Q: The target is superoxide dismutase from a Deltaproteobacteria bacterium: MPLSFNPAKLPGLSEKLLTSHHQNNYGGAVKNLNAVELELDKVTKDTPGFQVGALRERELTYANSVYLHEAYFENLGGNGKASGEFAKALDKQFGSAARWEELVRATAMSLGGGSGWVVIALSARSNDLRIVGTGGHSQALAAGAPIFVLDMFEHAYAIDYGSAHAKYIDAFFANLNWSALDKRWQAARAKR

The starting minibinder is: MSSPADVIYVDQLSKLGPEAQEEFRRIFPFLKDYFEERGMSPQEIFIYLRQVVKYLKKKYGER

In silico complex, binder last:
Amino acid sequence: MPLSFNPAKLPGLSEKLLTSHHQNNYGGAVKNLNAVELELDKVTKDTPGFQVGALRERELTYANSVYLHEAYFENLGGNGKASGEFAKALDKQFGSAARWEELVRATAMSLGGGSGWVVIALSARSNDLRIVGTGGHSQALAAGAPIFVLDMFEHAYAIDYGSAHAKYIDAFFANLNWSALDKRWQAARAKR
Amino acid sequence: MSSPADVIYVDQLSKLGPEAQEEFRRIFPFLKDYFEERGMSPQEIFIYLRQVVKYLKKKYGER
């Protein structure tokens, strides 16, 4: 998937960072997903369980990386000003914009040095929004449809921010595409 | 830089004929990433890759 925005024009997120993140990390995940699926197509009853297990673990990791990076890039390219039905749903569930942003930032800062995602997902089980912090690509809320996706892996910010996680998060919020977030939320609701 | 997985892989690859080698080359990058994610020791990697070689020898009719 190509970027839906001009990577030279996001305040606080450099073209070098965005291009490398998209081409190397996302592009690498797509390539690896395709390759591991070709290997899994070759599995037979005689393929050893330990090899099948390794290939399936890689498939899960690459597939989640592809999907979460796509959502992350789709979340970007806006003016950061909350609007639309998803913004209203967040405010209603968490009480205010200040509150859910506080929870997201706290979750992001909890992930430590260089791995994880912060996701706001629509949970099919509870029919509500859940803030989820994950430590890797193989972790996910099982019944959750991702809507808001913040990449906290070092590859998402190190070029521009080094270890200054809070400044990166400020830049991410400043570039949020609320129209795209609302589209993802409406799509997640429709699948229910 | 060579990792323990790469060193063991090169040694184990040399025990295979051409057809088995081709399959091993295809799958090894996935296995290397898997070993790294799990923090596997060189001994665990050796045992794992030895089993891969045993399987490939049987699959391709090698001794």
């Amino acid at each position: 998937m190509p970027l839906s925005f001009n990577p030279a024009k996001l305040p606080g997120l450099s073209e070098k960072l965005l291009t490398s993140h998209h081409q190397n990390n996302y592009g690498g995940a797509v390539k690896n997903l395709n390759a591991v699926e070709l290997e899994l197509d070759k599995v037979t009853k005689d393929t050893p369980g330990f090899q099948v297990g390794a290939l399936r673990e890689r498939e899960l990791t690459y597939a989640n990386s592809v999907y979460l990076h796509e959502a992350y890039f789709e979340n970007l390219g806006g003016n950061g000003k909350a609007s639309g039905e998803f913004a209203k749903a967040l405010d209603k569930q968490f009480g205010s914009a200040a509150r859910w942003e506080e929870l997201v930032r706290a979750t992001a800062m909890s992930l430590g040095g260089g791995s994880g995602w912060v996701v706001i997902a629509l949970s099919a089980r509870s029919n509500d929004l859940r803030i989820v912090g994950t430590g890797g690509h193989s972790q996910a809320l099982a019944a959750g449809a991702p809507i808001f996706v913040l990449d906290m892996f070092e590859h998402a910010y190190a070029i521009d921010y080094g270890s200054a996680h809070a400044k990166y998060i400020d830049a991410f919020f400043a570039n949020l595409n609320w129209s795209a977030l609302d589209k993802r939320w409406q799509a997640a609701r429709a699948k229910r | 830089m060579s990792s323990p997985a790469d060193v063991i892989y090169v040694d184990q690859l040399s025990k295979l004929g051409p057809e088995a080698q081709e399959e091993f080359r295809r799958i090894f990058p996935f296995l290397k990433d898997y070993f790294e994610e799990r923090g596997m020791s060189p001994q665990e990697i050796f045992i794992y890759l030895r089993q891969v070689v045993k399987y490939l020898k049987k699959k391709y009719g090698e001794r």

A: All structures and effects described here come from a predictive model, so real binding may differ.

Q: How does the binder change Val52Thr, in helix 3, look for binding?

A: Very promising: predicted binding improves greatly. Valine rests against the target's Phe50, whereas the similarly sized threonine hydrogen-bonds to the target's Gln51, probably the source of the gain. The binder's Leu31 also settles against both residues, though its Tyr48 loses a hydrogen bond to the Phe50 backbone. Thr52 joins the running best.

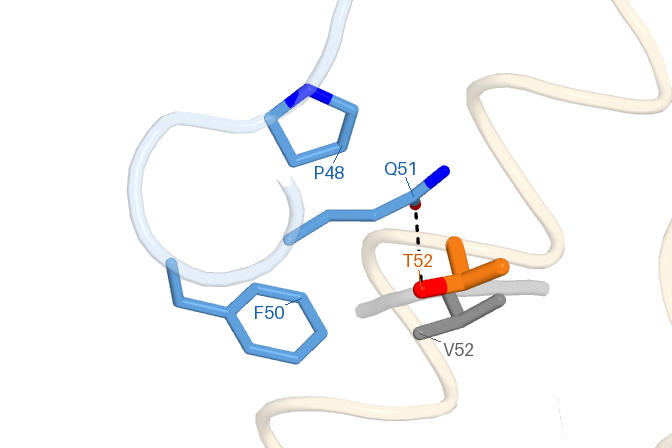
Val52Thr near the target's Pro48, Phe50 and Gln51, with the old side chain gray, the new one orange and target residues blue. Dashes in these pictures mark polar contacts in a single prediction; the text goes by what most predictions agree on, which may be fewer bonds.

Q: Is Thr52Asp a neutral change as far as binding goes?

A: No, it's predicted to be highly detrimental. The hydrogen bond disappears, and aspartate only grazes the target's Pro48 and Gln51. The binder's own Gln51 also leaves the target's Pro48 and Phe50. A charge is probably hard to accommodate in this uncharged patch, and Thr52 stays.

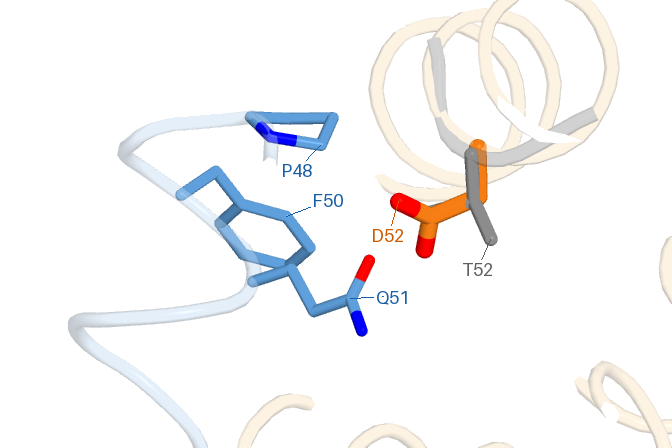
Thr52Asp beside the target's Pro48, Phe50 and Gln51.

Q: Say whether Arg26Trp, in the binder's helix 2, raises binding.

A: It doesn't; it sharply lowers predicted binding. Arginine lies against the target's Glu39 and forms a salt bridge with it, despite the like charge of the target's Lys42 nearby. Bulky, neutral tryptophan cannot supply that pairing, which may be why this variant has no reliable placement.

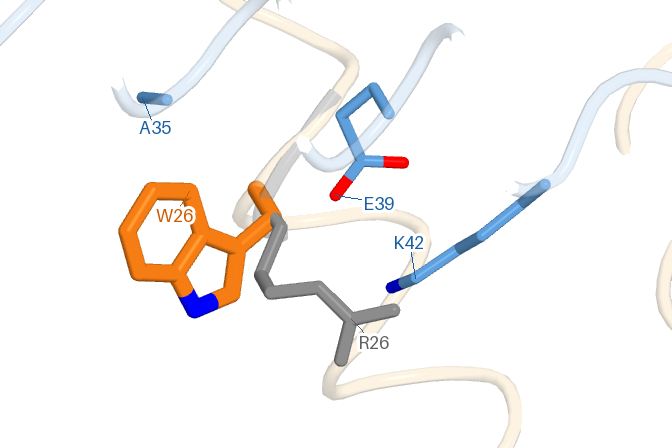
Arg26Trp with the target's Ala35, Glu39 and Lys42.

Q: If we make Phe30Lys, do we lose affinity?

A: Yes, predicted affinity falls steeply. The helix 2 ring nestles among the target's Ala35, Val36, Leu55, Arg58 and Tyr62. With lysine, the binder's position becomes uncertain, plausibly because a positive charge would enter a largely hydrophobic pocket beside an arginine.

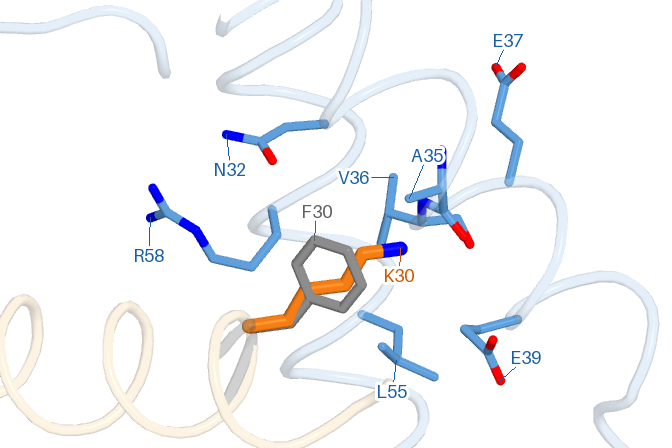
Phe30Lys laid onto the earlier design's pose, near the target's Ala35, Val36, Leu55 and Arg58.

Q: How does Thr52Leu look for binding?

A: Very poor; modelled binding deteriorates greatly. Leucine touches the target's Phe50 and Gln51 but cannot keep threonine's hydrogen bond. The binder's Tyr48 gains hydrogen bonds to those residues, yet its Leu31 loses contact with them, and its Phe30 leaves the target's Leu55. The extra bulk seems to disturb neighboring packing.

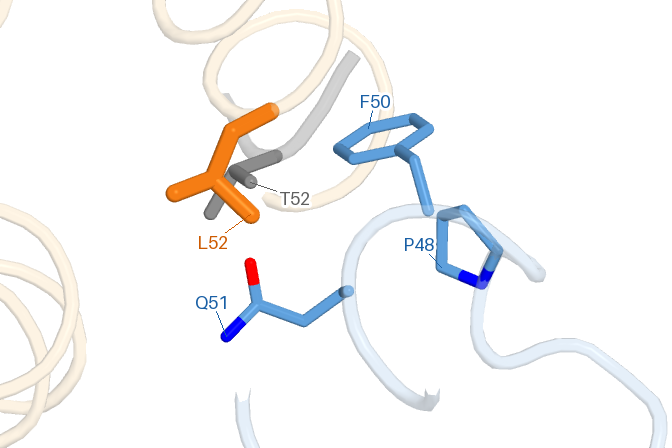
Thr52Leu next to the target's Pro48, Phe50 and Gln51.

Q: Is Ile27Asn neutral for binding?

A: No, it's expected to be severely detrimental. Isoleucine, on helix 2, leans against the target's Glu39, while the asparagine variant cannot be placed with confidence. The site may need a nonpolar side chain, and asparagine is also less favorable in a helix.

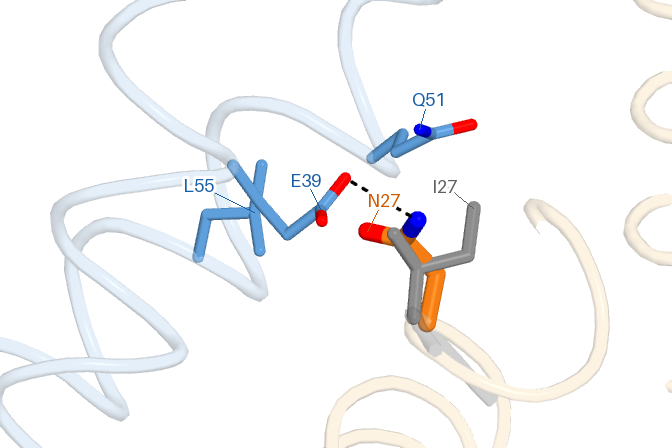
Ile27Asn with the target's Glu39, Gln51 and Leu55.

Q: Say whether Gln51Leu, in the binder's helix 3, raises binding.

A: It doesn't; it lowers computed binding. Glutamine spans the target's Pro48 and Phe50, while leucine keeps only Phe50. Added hydrophobicity apparently doesn't compensate for losing the proline contact.

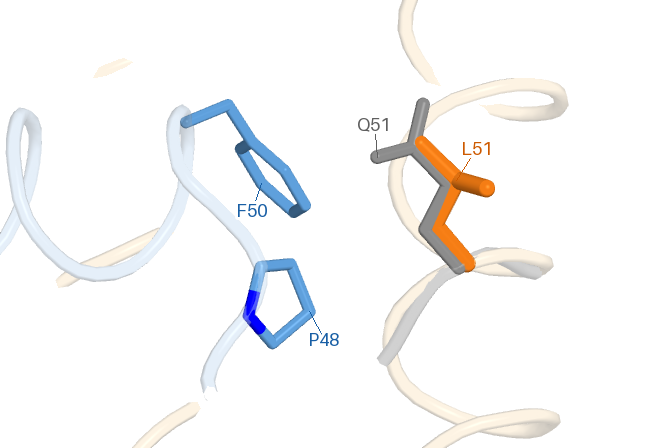
The binder's Gln51Leu beside the target's Pro48 and Phe50.

Q: If we make Tyr48Glu, do we lose affinity?

A: Yes, predicted affinity drops a long way. Both side chains reach from helix 3 to the target's Phe50, but with glutamate the binder's Gln51 loses its contact with that ring. A carboxylate may be a poor neighbor for an electron-rich aromatic face.

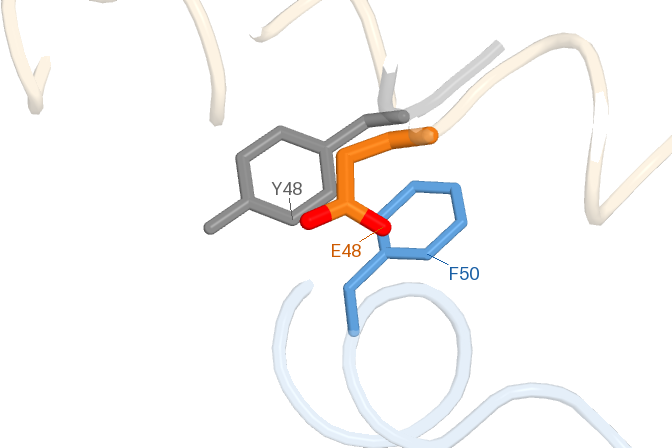
Tyr48Glu against the target's Phe50.

Q: How does the binder's Gln51Arg look for binding?

A: Poor; expected binding deteriorates. Arginine merely brushes the target's Pro48 and Phe50, where glutamine sits snugly. Together with the leucine result, this suggests that close fit against both rings matters, so glutamine stays.

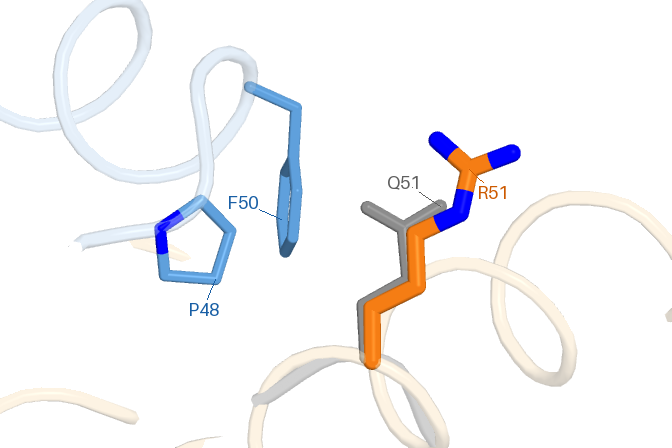
The binder's Gln51Arg near the target's Pro48 and Phe50.

Q: Is Leu31Met a neutral change?

A: No, it's detrimental to predicted binding. Leucine, on helix 2, touches the target's Phe50 and Gln51, but methionine retains only Phe50. The binder's Gln51 also slips off the target's Pro48. Leucine's branched shape likely fills this space better than a flexible, straight chain.

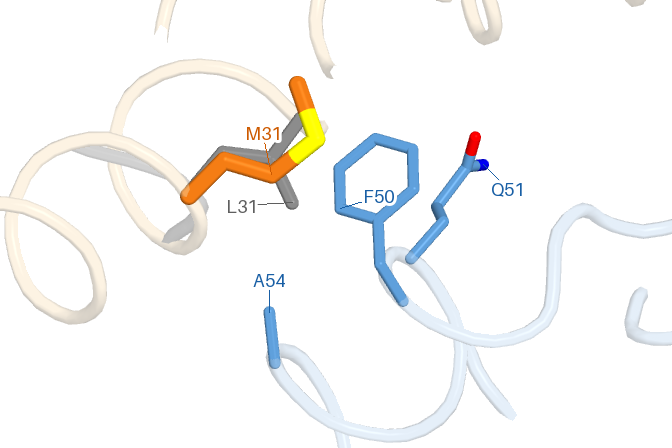
Leu31Met among the target's Phe50, Gln51 and Ala54.

Q: Say whether Thr52Ser raises binding.

A: It doesn't; modelled binding is about flat. Serine preserves the hydrogen bond to the target's Gln51, and the binder's Ile27 gains contact with that residue. Set against valine, aspartate and leucine, this points to a small side chain with a hydroxyl, the methyl being dispensable. The running best keeps threonine.

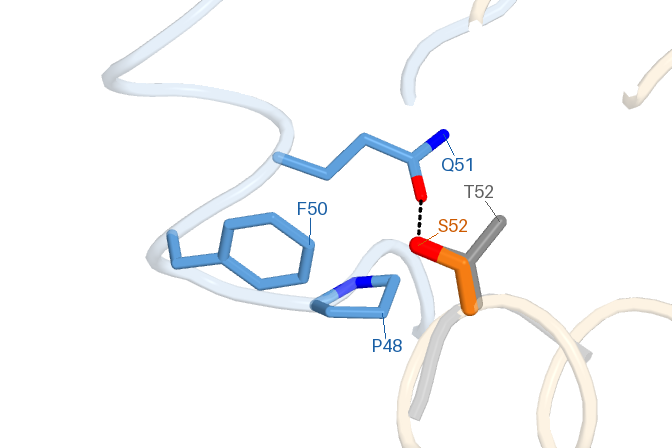
Thr52Ser by the target's Pro48, Phe50 and Gln51.

Q: If we make Phe30Leu, do we lose affinity?

A: No, predicted affinity is roughly kept. Leucine still meets the target's Ala35, Val36, Leu55 and Tyr62, exchanging Arg58 for Glu39. Elsewhere, the binder's Ile27 gains contact with the target's Gln51 and Leu55, while its Asp33 loses a salt bridge to the target's Arg58. Given lysine's result, the pocket seems to need hydrophobic bulk, aromatic or not. Phe30 stays.

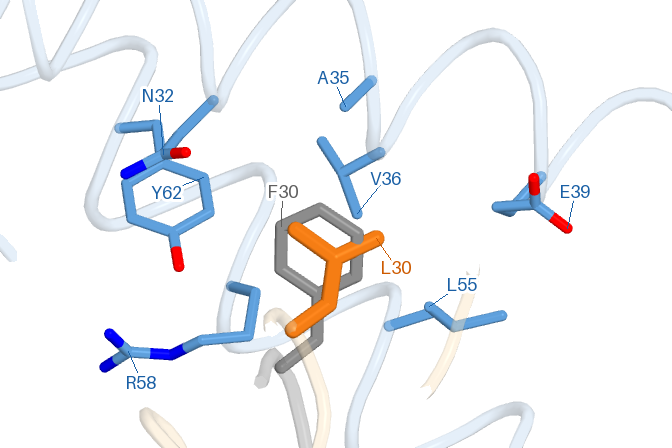
Phe30Leu among the target's Ala35, Val36, Glu39, Leu55, Arg58 and Tyr62.

Q: How does Lys59Arg, in the binder's helix 3, look for binding?

A: Promising: predicted binding improves. Lysine has no steady target contact, and arginine only skims the target's Lys42 and Thr44. The benefit may be indirect, since the binder's Tyr55 gains a hydrogen bond to the target's Thr47, and its Lys58 a salt bridge to Asp46 in the same target loop. Arg59 enters the running best.

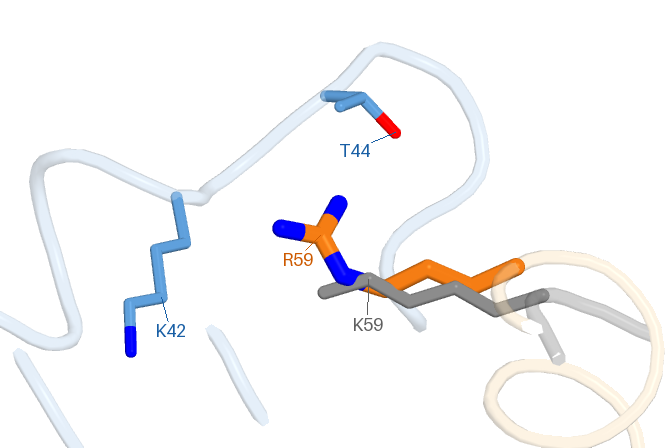
Lys59Arg near the target's Lys42 and Thr44.

Q: Is Tyr48Arg neutral as far as binding goes?

A: Yes, it's predicted to be about neutral. Arginine, like tyrosine, lies against the target's Phe50. The binder's Gln51 loses that ring, just as with glutamate, so that loss alone cannot explain glutamate's penalty. Charge is a likelier cause, as a positive group can suit an aromatic face. Tyr48 is retained.

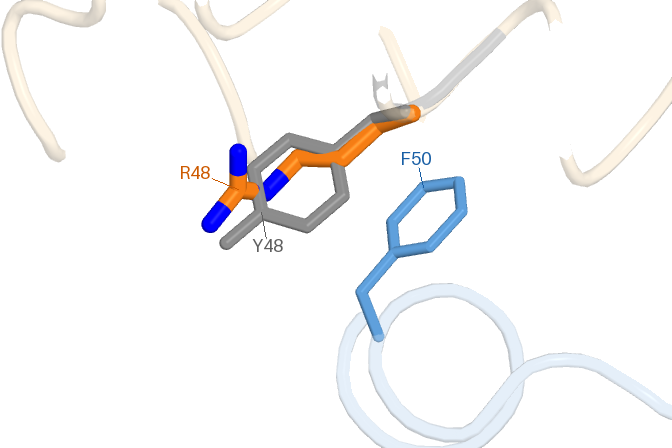
Tyr48Arg against the target's Phe50.

Q: Say whether Val10Glu, in the binder's helix 1, raises binding.

A: It doesn't; computed binding is essentially flat. Neither side chain makes steady contact with the target, which probably explains why the added charge matters little. Valine stays.

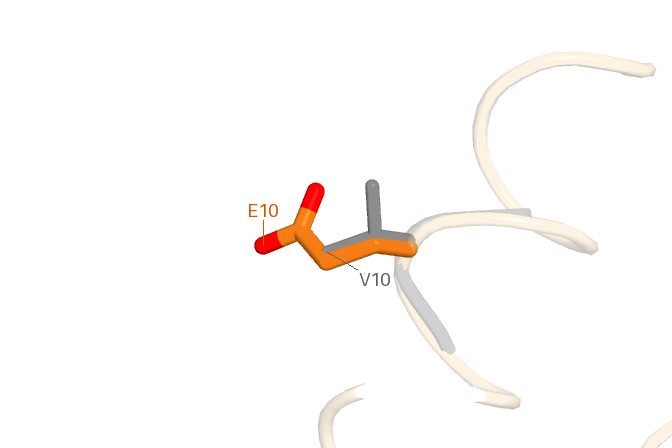
Val10Glu, with no target residue close enough to be drawn.

Q: If we make Asp33Leu, do we lose affinity?

A: No, we're predicted to gain it. Aspartate, on helix 2, touches the target's Arg58 and forms a salt bridge with it. Leucine keeps only the packing, while the binder's Ile27 gains contact with the target's Gln51. The contacts don't fully explain the gain, but leucine may suit both the helix and arginine's nonpolar stem, and the binder's Glu37 still pairs with Arg58. Leu33 is carried forward.

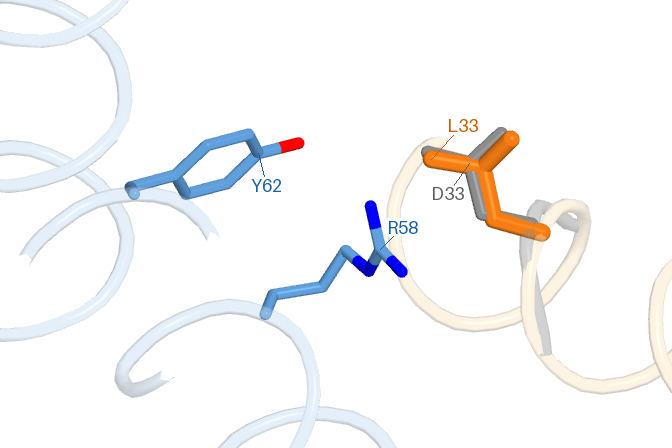
Asp33Leu beside the target's Arg58 and Tyr62.

Q: Which design comes out best overall?

A: The one combining Val52Thr, Lys59Arg and Asp33Leu, predicted to bind far better than the start, with a confidently modelled interface: MSSPADVIYVDQLSKLGPEAQEEFRRIFPFLKLYFEERGMSPQEIFIYLRQTVKYLKKRYGER

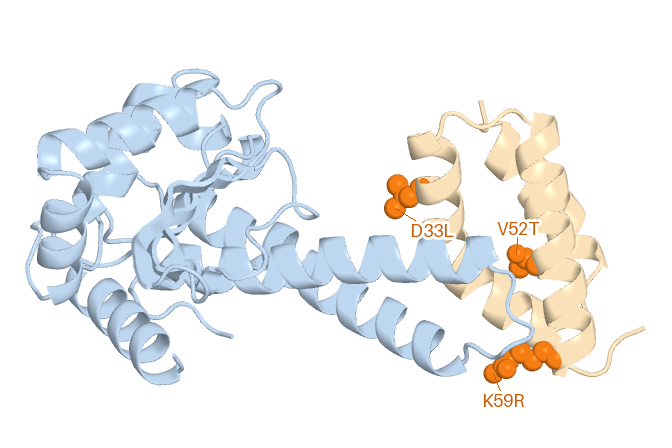
The whole final complex, target pale blue and binder pale orange, with side chains that differ from the start as orange spheres.

Q: What does this target want from a binder?

A: On helix 2, the predictions favor phenylalanine or leucine at position 30, filling the pocket lined by the target's Ala35, Val36, Leu55 and Tyr62. They also favor Arg26 pairing with the target's Glu39, nonpolar Ile27 beside it, Leu31 against the target's Phe50 and Gln51, and Leu33 along the target's Arg58.

On helix 3, they favor threonine or serine at 52 to hydrogen-bond with the target's Gln51, glutamine at 51 across the target's Pro48 and Phe50, and tyrosine or arginine at 48. Arginine at 59 seems to help the binder's Tyr55 and Lys58 engage the target's loop.

The largest predicted penalties come from acidic side chains at binder positions 48 and 52, leucine at 52, lysine at 30, asparagine at 27 and tryptophan at 26. Methionine at 31 and leucine or arginine at 51 cost less, but are also worth avoiding.